Recognition of a plasmid stabilization protein by a nanobody

A helical surface that mixes charged and nonpolar side chains poses two problems at once: a binder must cover the nonpolar groups while leaving the charges with water or a suitable partner. Here the surface belongs to a plasmid stabilization protein from unclassified Bacteroidota, and the binder is a nanobody.

Target sequence: MEIVWSERASQNLHHIYEYIAHDSVYYAERFVSKMVVSIEKQLISFPHTGRFVPELTHTPYHFLKEVIFGNYRILYNPDNLPHKITIIAVVHAKQKIQKLPIEDWVIE

Starting nanobody: DVQLQASGGGSVQAGGSLRLSCVASQNINKNALMGWYRQVPGSQRERVALIFLGLSYYAGSVEGRFTISRDNAKNSIYLQMNNLKPEDSAVYYCRADDGDEYWGQGTQVTVSS

Co-folded model of the target and the binder:
């Protein structure tokens, strides 16, 4: 089982890194490392452990699931390809998912 | 327990090049954060270059001159250092962070005027 980080999810995490690094480069490094490890360990062991994203229930993207790390929601597709779990996006919990361009993220 | 072995340091004239290598004793998660740091005696260790999730970051003082790269098949990262300056002289340390932090023993780089 392989975890694949989409270009969007990678950029999301790099933006989070940059935001935190303005205050502390060391803390930013530790935070993103722990997030990546936590997400990958959890999803490799239990690909379907996340919940369906409630905001997406009545959309074509109802199949997406999420897990939580701190104040972040990690959107993923557990069944994108055989033996692959795709991390679609990492978004702050206060963001309104229904206002985000999800279709651009999932197509890529 | 993961051990990191840094090598490739040495003495060069200003304007020269060196390539540092860092080899891990075990496979490291391909998405783990890895990087190069340097320290001059009496100063704090500073980030030189960092790579994770396919993107690289550089300290402003080395951007355009240094390149970090990663070879997951060899459990290695590299630092290509071009157009070296005397202020680049330091002990260079590699780091891996997969939720637990690992440091190499360092390799000395000395750049003469």
């Amino acid at each position: 089982m392989e975890i694949v980080w989409s270009e969007r999810a990678s950029q999301n995490l790099h933006h989070i890194y940059e935001y935190i690094a303005h205050d502390s480069v060391y803390y930013a490094e530790r935070f993103v490392s722990k997030m990546v490890v936590s997400i990958e360990k959890q999803l490799i062991s239990f690909p379907h452990t996340g919940r369906f994203v409630p905001e997406l229930t009545h959309t074509p993207y109802h199949f997406l699931k999420e897990v939580i790390f701190g104040n972040y929601r990690i959107l993923y597709n557990p069944d994108n390809l055989p033996h692959k779990i795709t991390i679609i996006a990492v978004v702050h919990a206060k963001q309104k998912i229904q206002k985000l361009p999800i279709e651009d993220w999932v197509i890529e | 327990d993961v051990q990191l072995q840094a090598s490739g340091g040495g003495s060069v004239q200003a304007g020269g090049s060196l390539r540092l290598s860092c080899v891990a004793s075990q496979n490291i998660n391909k998405n783990a954060l890895m990087g190069w740091y340097r320290q001059v005696p009496g100063s704090q260790r500073e980030r030189v270059a960092l790579i994770f999730l396919g993107l690289s970051y550089y300290a402003g003082s080395v951007e355009g001159r240094f390149t970090i790269s990663r070879d997951n098949a060899k459990n290695s990262i590299y630092l290509q250092m071009n157009n070296l300056k005397p202020e680049d002289s330091a002990v260079y340390y590699c780091r891996a962070d997969d939720g637990d932090e690992y440091w190499g023993q360092g390799t000395q780089v000395t750049v003469s005027s």

Numbering runs sequentially along each chain and follows no antibody scheme. Every structure and every effect on binding is a computed prediction, and none is measured. Each trial mutates the template, the best design so far, and is compared with it.

In the first trial, the binder is altered by D to I at position 98 and E to D at position 101, both in CDR3. Its predicted grip is unchanged, and the template stays. Position 98 only grazes target V37 with either side chain. The shorter D101 gives up a hydrogen bond and packing with target Y26, which suggests that these contacts are dispensable here.

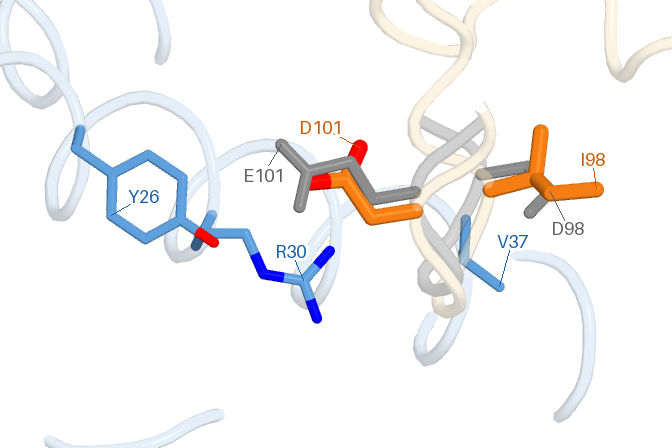
E to D at 101 and D to I at 98 near target Y26, R30 and V37, with old side chains gray, new ones orange and target residues blue. The close-ups each come from a single predicted structure, whose polar contacts are dashed; the description keeps to bonds found in a majority of the models.

If N to K at position 31, L to Y at 33, L to S at 53 and G to N at 99 are applied, binding is expected to fall sharply. The mutations span all three CDR loops and replace residues that meet target E40, E29, the W5 region and R30, respectively. No reliable complex emerges, so the loss cannot be traced to any one of them.

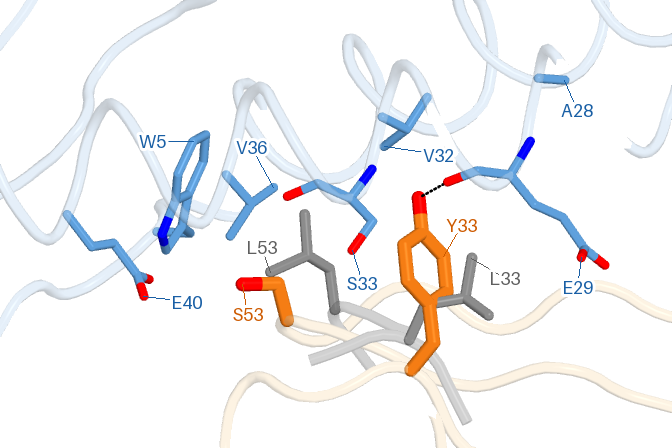
L to S at 53 and L to Y at 33, with target W5, E29, V32 and S33.

According to the structural model, N to D at position 31 with L to H at 53 leaves binding about the same. In CDR1, D31 trades a hydrogen bond to target E40 for an encounter between like charges. In CDR2, H53 still lies against target W5 and L13 and adds hydrogen bonds to S10 and H14. Gain and loss may cancel, and neither mutation is kept.

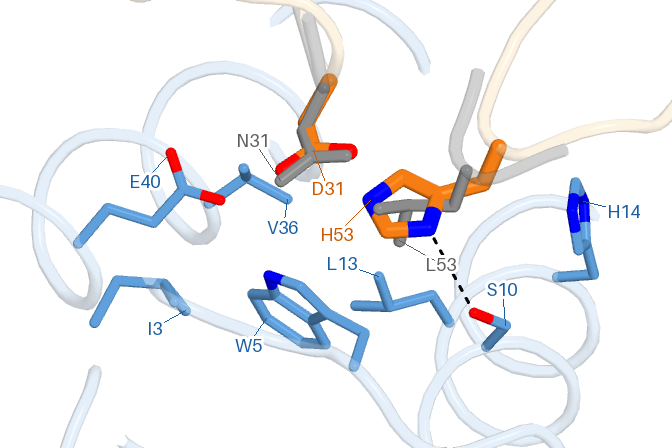
L to H at 53 and N to D at 31, with target W5, S10, L13, H14 and E40.

The variant with L to F at position 33 and D to N at 97 has a looser predicted grip than the template. F33 reaches more of the target, but neutral N97 cannot keep the salt bridge to target R30, and the binder's framework Y37 loses its hydrogen bond to target E29. The wider covering probably fails to repay these polar losses.

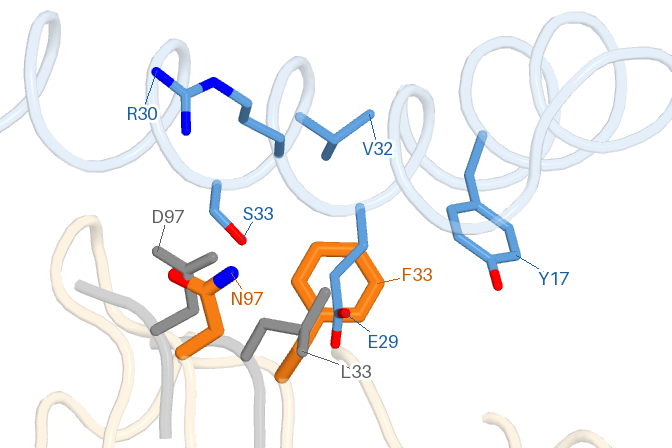
L to F at 33 and D to N at 97, with target Y17, E29, R30, V32 and S33.

Next, CDR2 is altered by L to G at position 55 and Y to S at 57. The modelled grip tightens, and this variant becomes the template. L55 rests on target H14, and Y57 lies across H14, Y17 and E18, whereas G55 scarcely reaches H14 and S57 keeps just a hydrogen bond to E18. The contacts do not explain the gain, though smaller residues may let the loop settle more easily.

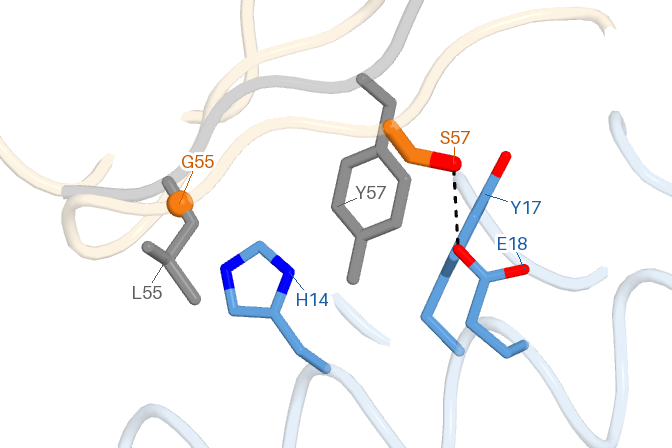
Y to S at 57 and L to G at 55, with target H14, Y17 and E18.

If S to L at position 57 and E to D at 101 are applied, predicted binding goes down. L57 leans on target Y17 but cannot hydrogen bond to E18, and D101 again withdraws from target Y26. Since D101 appeared earlier without net cost, leucine is the likelier cause, although it is not tested alone.

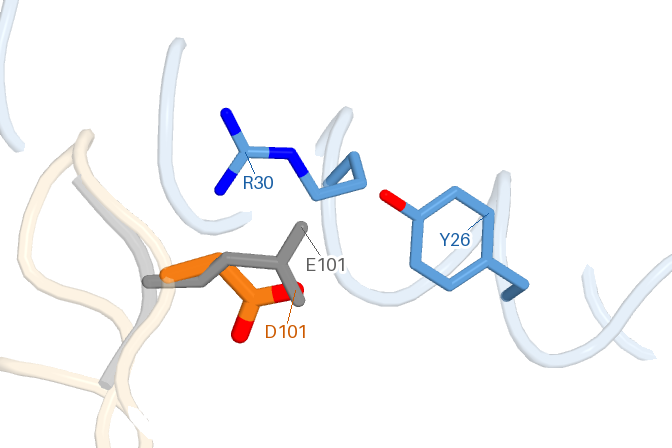
E to D at 101, with target Y26 and R30.

In the model, L to V at position 33, L to W at 50, S to A at 56 and S to A at 57 greatly decrease binding. Both V33 and W50 lose the leucines' packing against target E29, and A57 has no hydroxyl for E18. W50 bonds to target Y17, but binder F52 loses contact with that ring, perhaps displaced by the bulky indole.

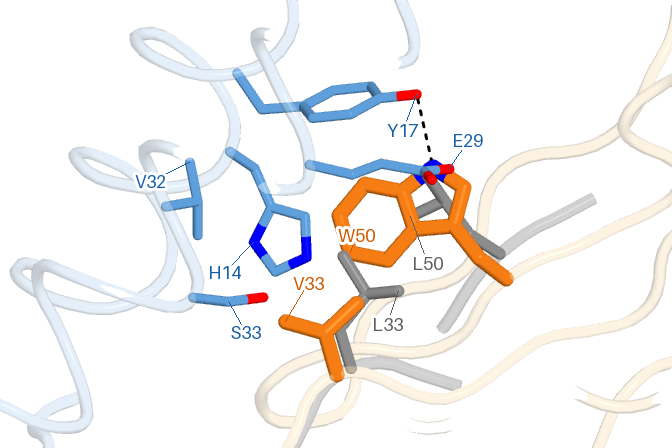
L to W at 50 and L to V at 33, with target H14, Y17, E29, V32 and S33.

The variant with L to I at position 33 and D to T at 98 has a tighter computed grip and becomes the template. I33 keeps the contact with target E29 and adds V32 and S33, so moving the side chain's branch appears to improve the fit. T98 remains at the fringe, near target V37, though removing its charge may also contribute.

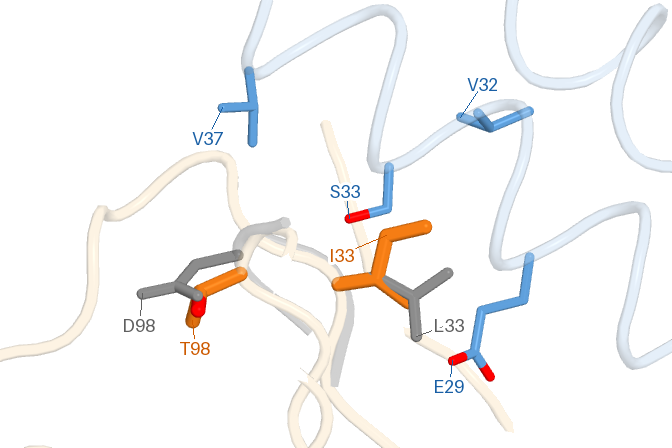
L to I at 33 and D to T at 98, with target E29, V32, S33 and V37.

The binder is then altered by K to A at position 30, N to S at 31, L to V at 50 and E to Q at 101. Its predicted grip tightens, and all four are carried forward. S31 preserves the hydrogen bond to target E40, V50 still meets Y17, and Q101 rests against R30. Salt bridges to target E2 and R30 disappear with the binder's K30 and E101. Those pairs seem expendable, but the contacts leave the improvement unexplained.

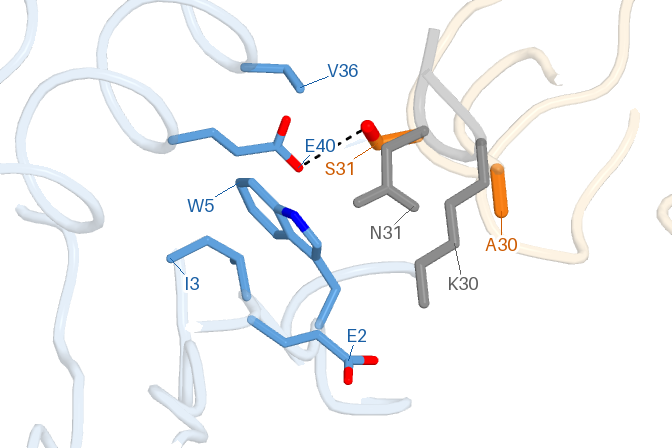
N to S at 31 and K to A at 30, with target E2, W5, V36 and E40.

If N to Y at position 29 and S to D at 56 are applied, binding is expected to go down. N29 only brushes target E40, and the tyrosine finds no lasting partner. D56 stays marginal beside target H14. Its negative charge may be unwelcome near target E18, but no direct contact establishes this.

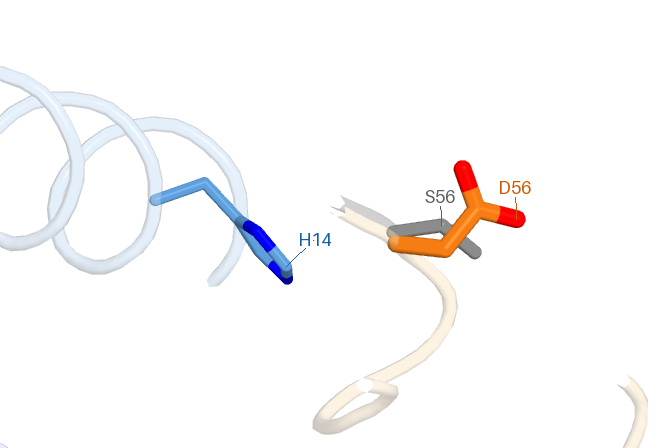
S to D at 56, with target H14.

According to the model, N to V at position 29 with F to I at 52 decreases binding. V29 makes no stable contact. F52 in CDR2 spreads its ring over target L13, H14, Y17 and V32, while I52 reaches only Y17. Hydrophobicity alone seems insufficient here, as isoleucine lacks the ring's breadth.

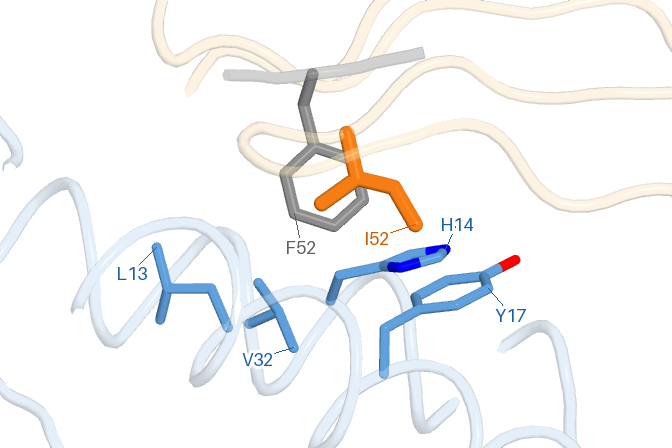
F to I at 52, with target L13, H14, Y17 and V32.

The variant with S to V at position 57 and G to Y at 99 has a much looser predicted grip. V57 touches target E18 without hydrogen bonding to it. The backbone of G99 bonds to target R30 and S33, whereas Y99 forfeits both bonds and lies against V37. Glycine probably allows CDR3 a close approach that a large side chain prevents.

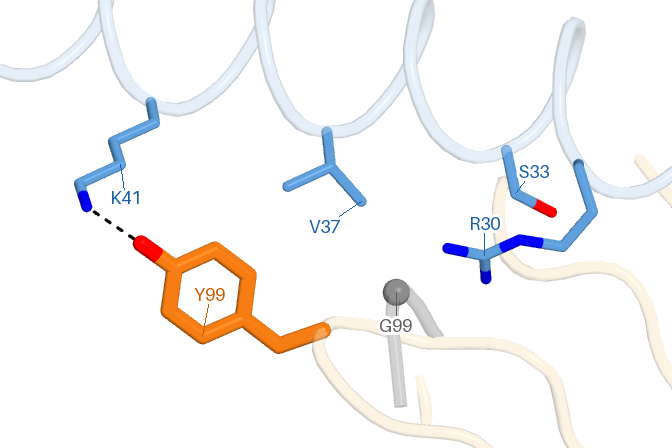
G to Y at 99, with target R30, S33, V37 and K41.

The binder is altered by N to W at position 29, I to H at 33, S to H at 57 and G to W at 99. Its modelled grip is greatly loosened, and no dependable binding geometry is found. Rings replace compact residues that sit against target E29, V32, E18 and R30, so crowding is plausible, but the new contacts are unknown.

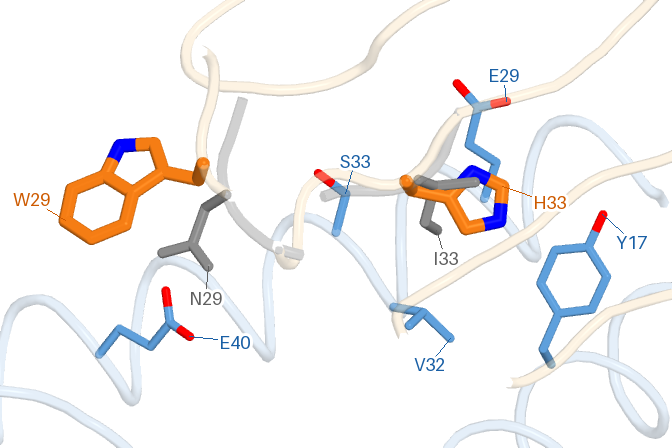
I to H at 33 and N to W at 29, laid onto the template's pose, with target Y17, E29, V32, S33 and E40.

If I to Y at position 33 and L to S at 53 are applied, predicted binding drops steeply. The nanobody docks differently: Y33 leaves target E29 for V32, S33 and V36, while S53 leaves W5 and S10 for I3 and E40. Adding bulk at one position and removing it at the other may undo the original fit. This pair also occurs in the second trial, and neither mutation is tested without the other.

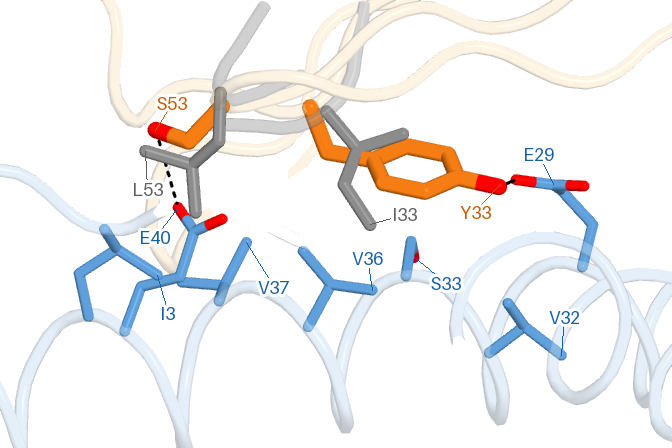
I to Y at 33 and L to S at 53, with the template laid onto the new pose and target I3, E29, V32, S33, V36 and E40.

In the model, S to M at position 31 with S to D at 57 strongly decreases binding. M31 exchanges the hydrogen bond to target E40 for packing on W5 and V36. D57 sets a carboxylate beside target E18, turning a hydrogen bond into a likely repulsion. The binder's framework R47 also loses its bond to target Y17.

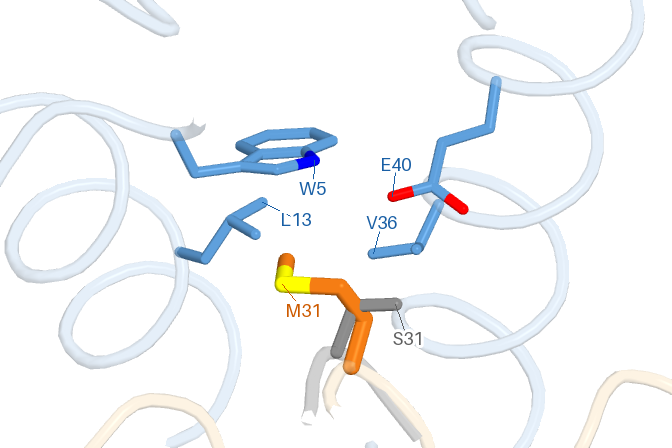
S to M at 31, with target W5, L13, V36 and E40.

The variant with I to K at position 33 and F to S at 52 has a far looser computed grip and no credible docked structure. Both replaced residues cover target V32, and F52 covers L13, H14 and Y17 as well. A charged chain and a small hydroxyl are presumably poor substitutes on this surface.

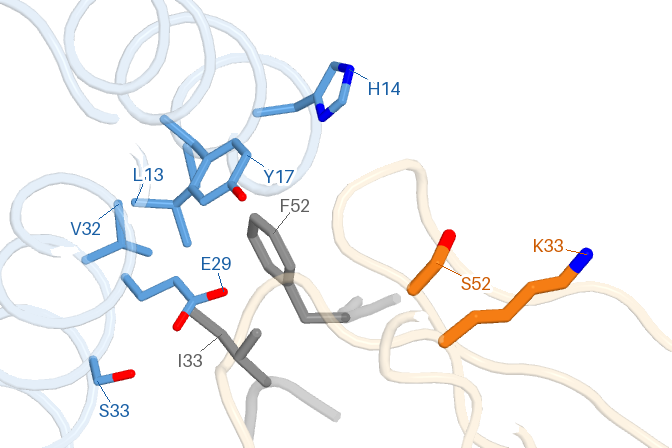
F to S at 52 and I to K at 33, with target L13, H14, Y17, E29, V32 and S33.

The best design is the template from the ninth trial, carrying A30, S31, I33, V50, G55, S57, T98 and Q101. It is predicted to bind far better than the starting nanobody, with a confidently modelled interface.

Final nanobody: DVQLQASGGGSVQAGGSLRLSCVASQNINASAIMGWYRQVPGSQRERVAVIFLGGSSYAGSVEGRFTISRDNAKNSIYLQMNNLKPEDSAVYYCRADTGDQYWGQGTQVTVSS

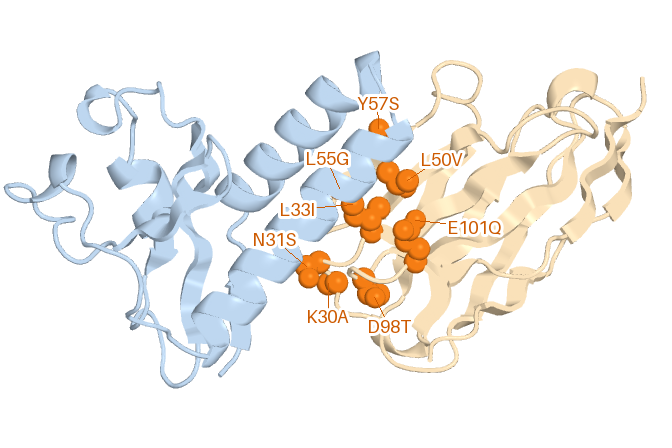
The final complex, with the target pale blue, the binder pale orange and side chains that differ from the start as orange spheres.

For this target, the predictions favor a closely fitted nonpolar center, although mutations made together leave each position's role an inference. The binder's aromatic F52 covers target L13, H14, Y17 and V32, its branched I33 meets E29 and V32, and its compact V50 adjoins Y17. Position 53 lies against target W5 and does well with leucine, with histidine apparently tolerated.

Around that center, the predictions favor small residues and matched polar groups. Binder S31 and S57 hydrogen bond to target E40 and E18, while G55 and G99 bring their backbones to H14 and to R30 and S33. Binder R95 and Y37 engage target E29, D97 pairs with R30, and R47 bonds to Y17. The changes to avoid are rings at binder positions 33 and 99, tryptophan at 50, loss of the ring at 52, and an acid or a purely nonpolar side chain at 57.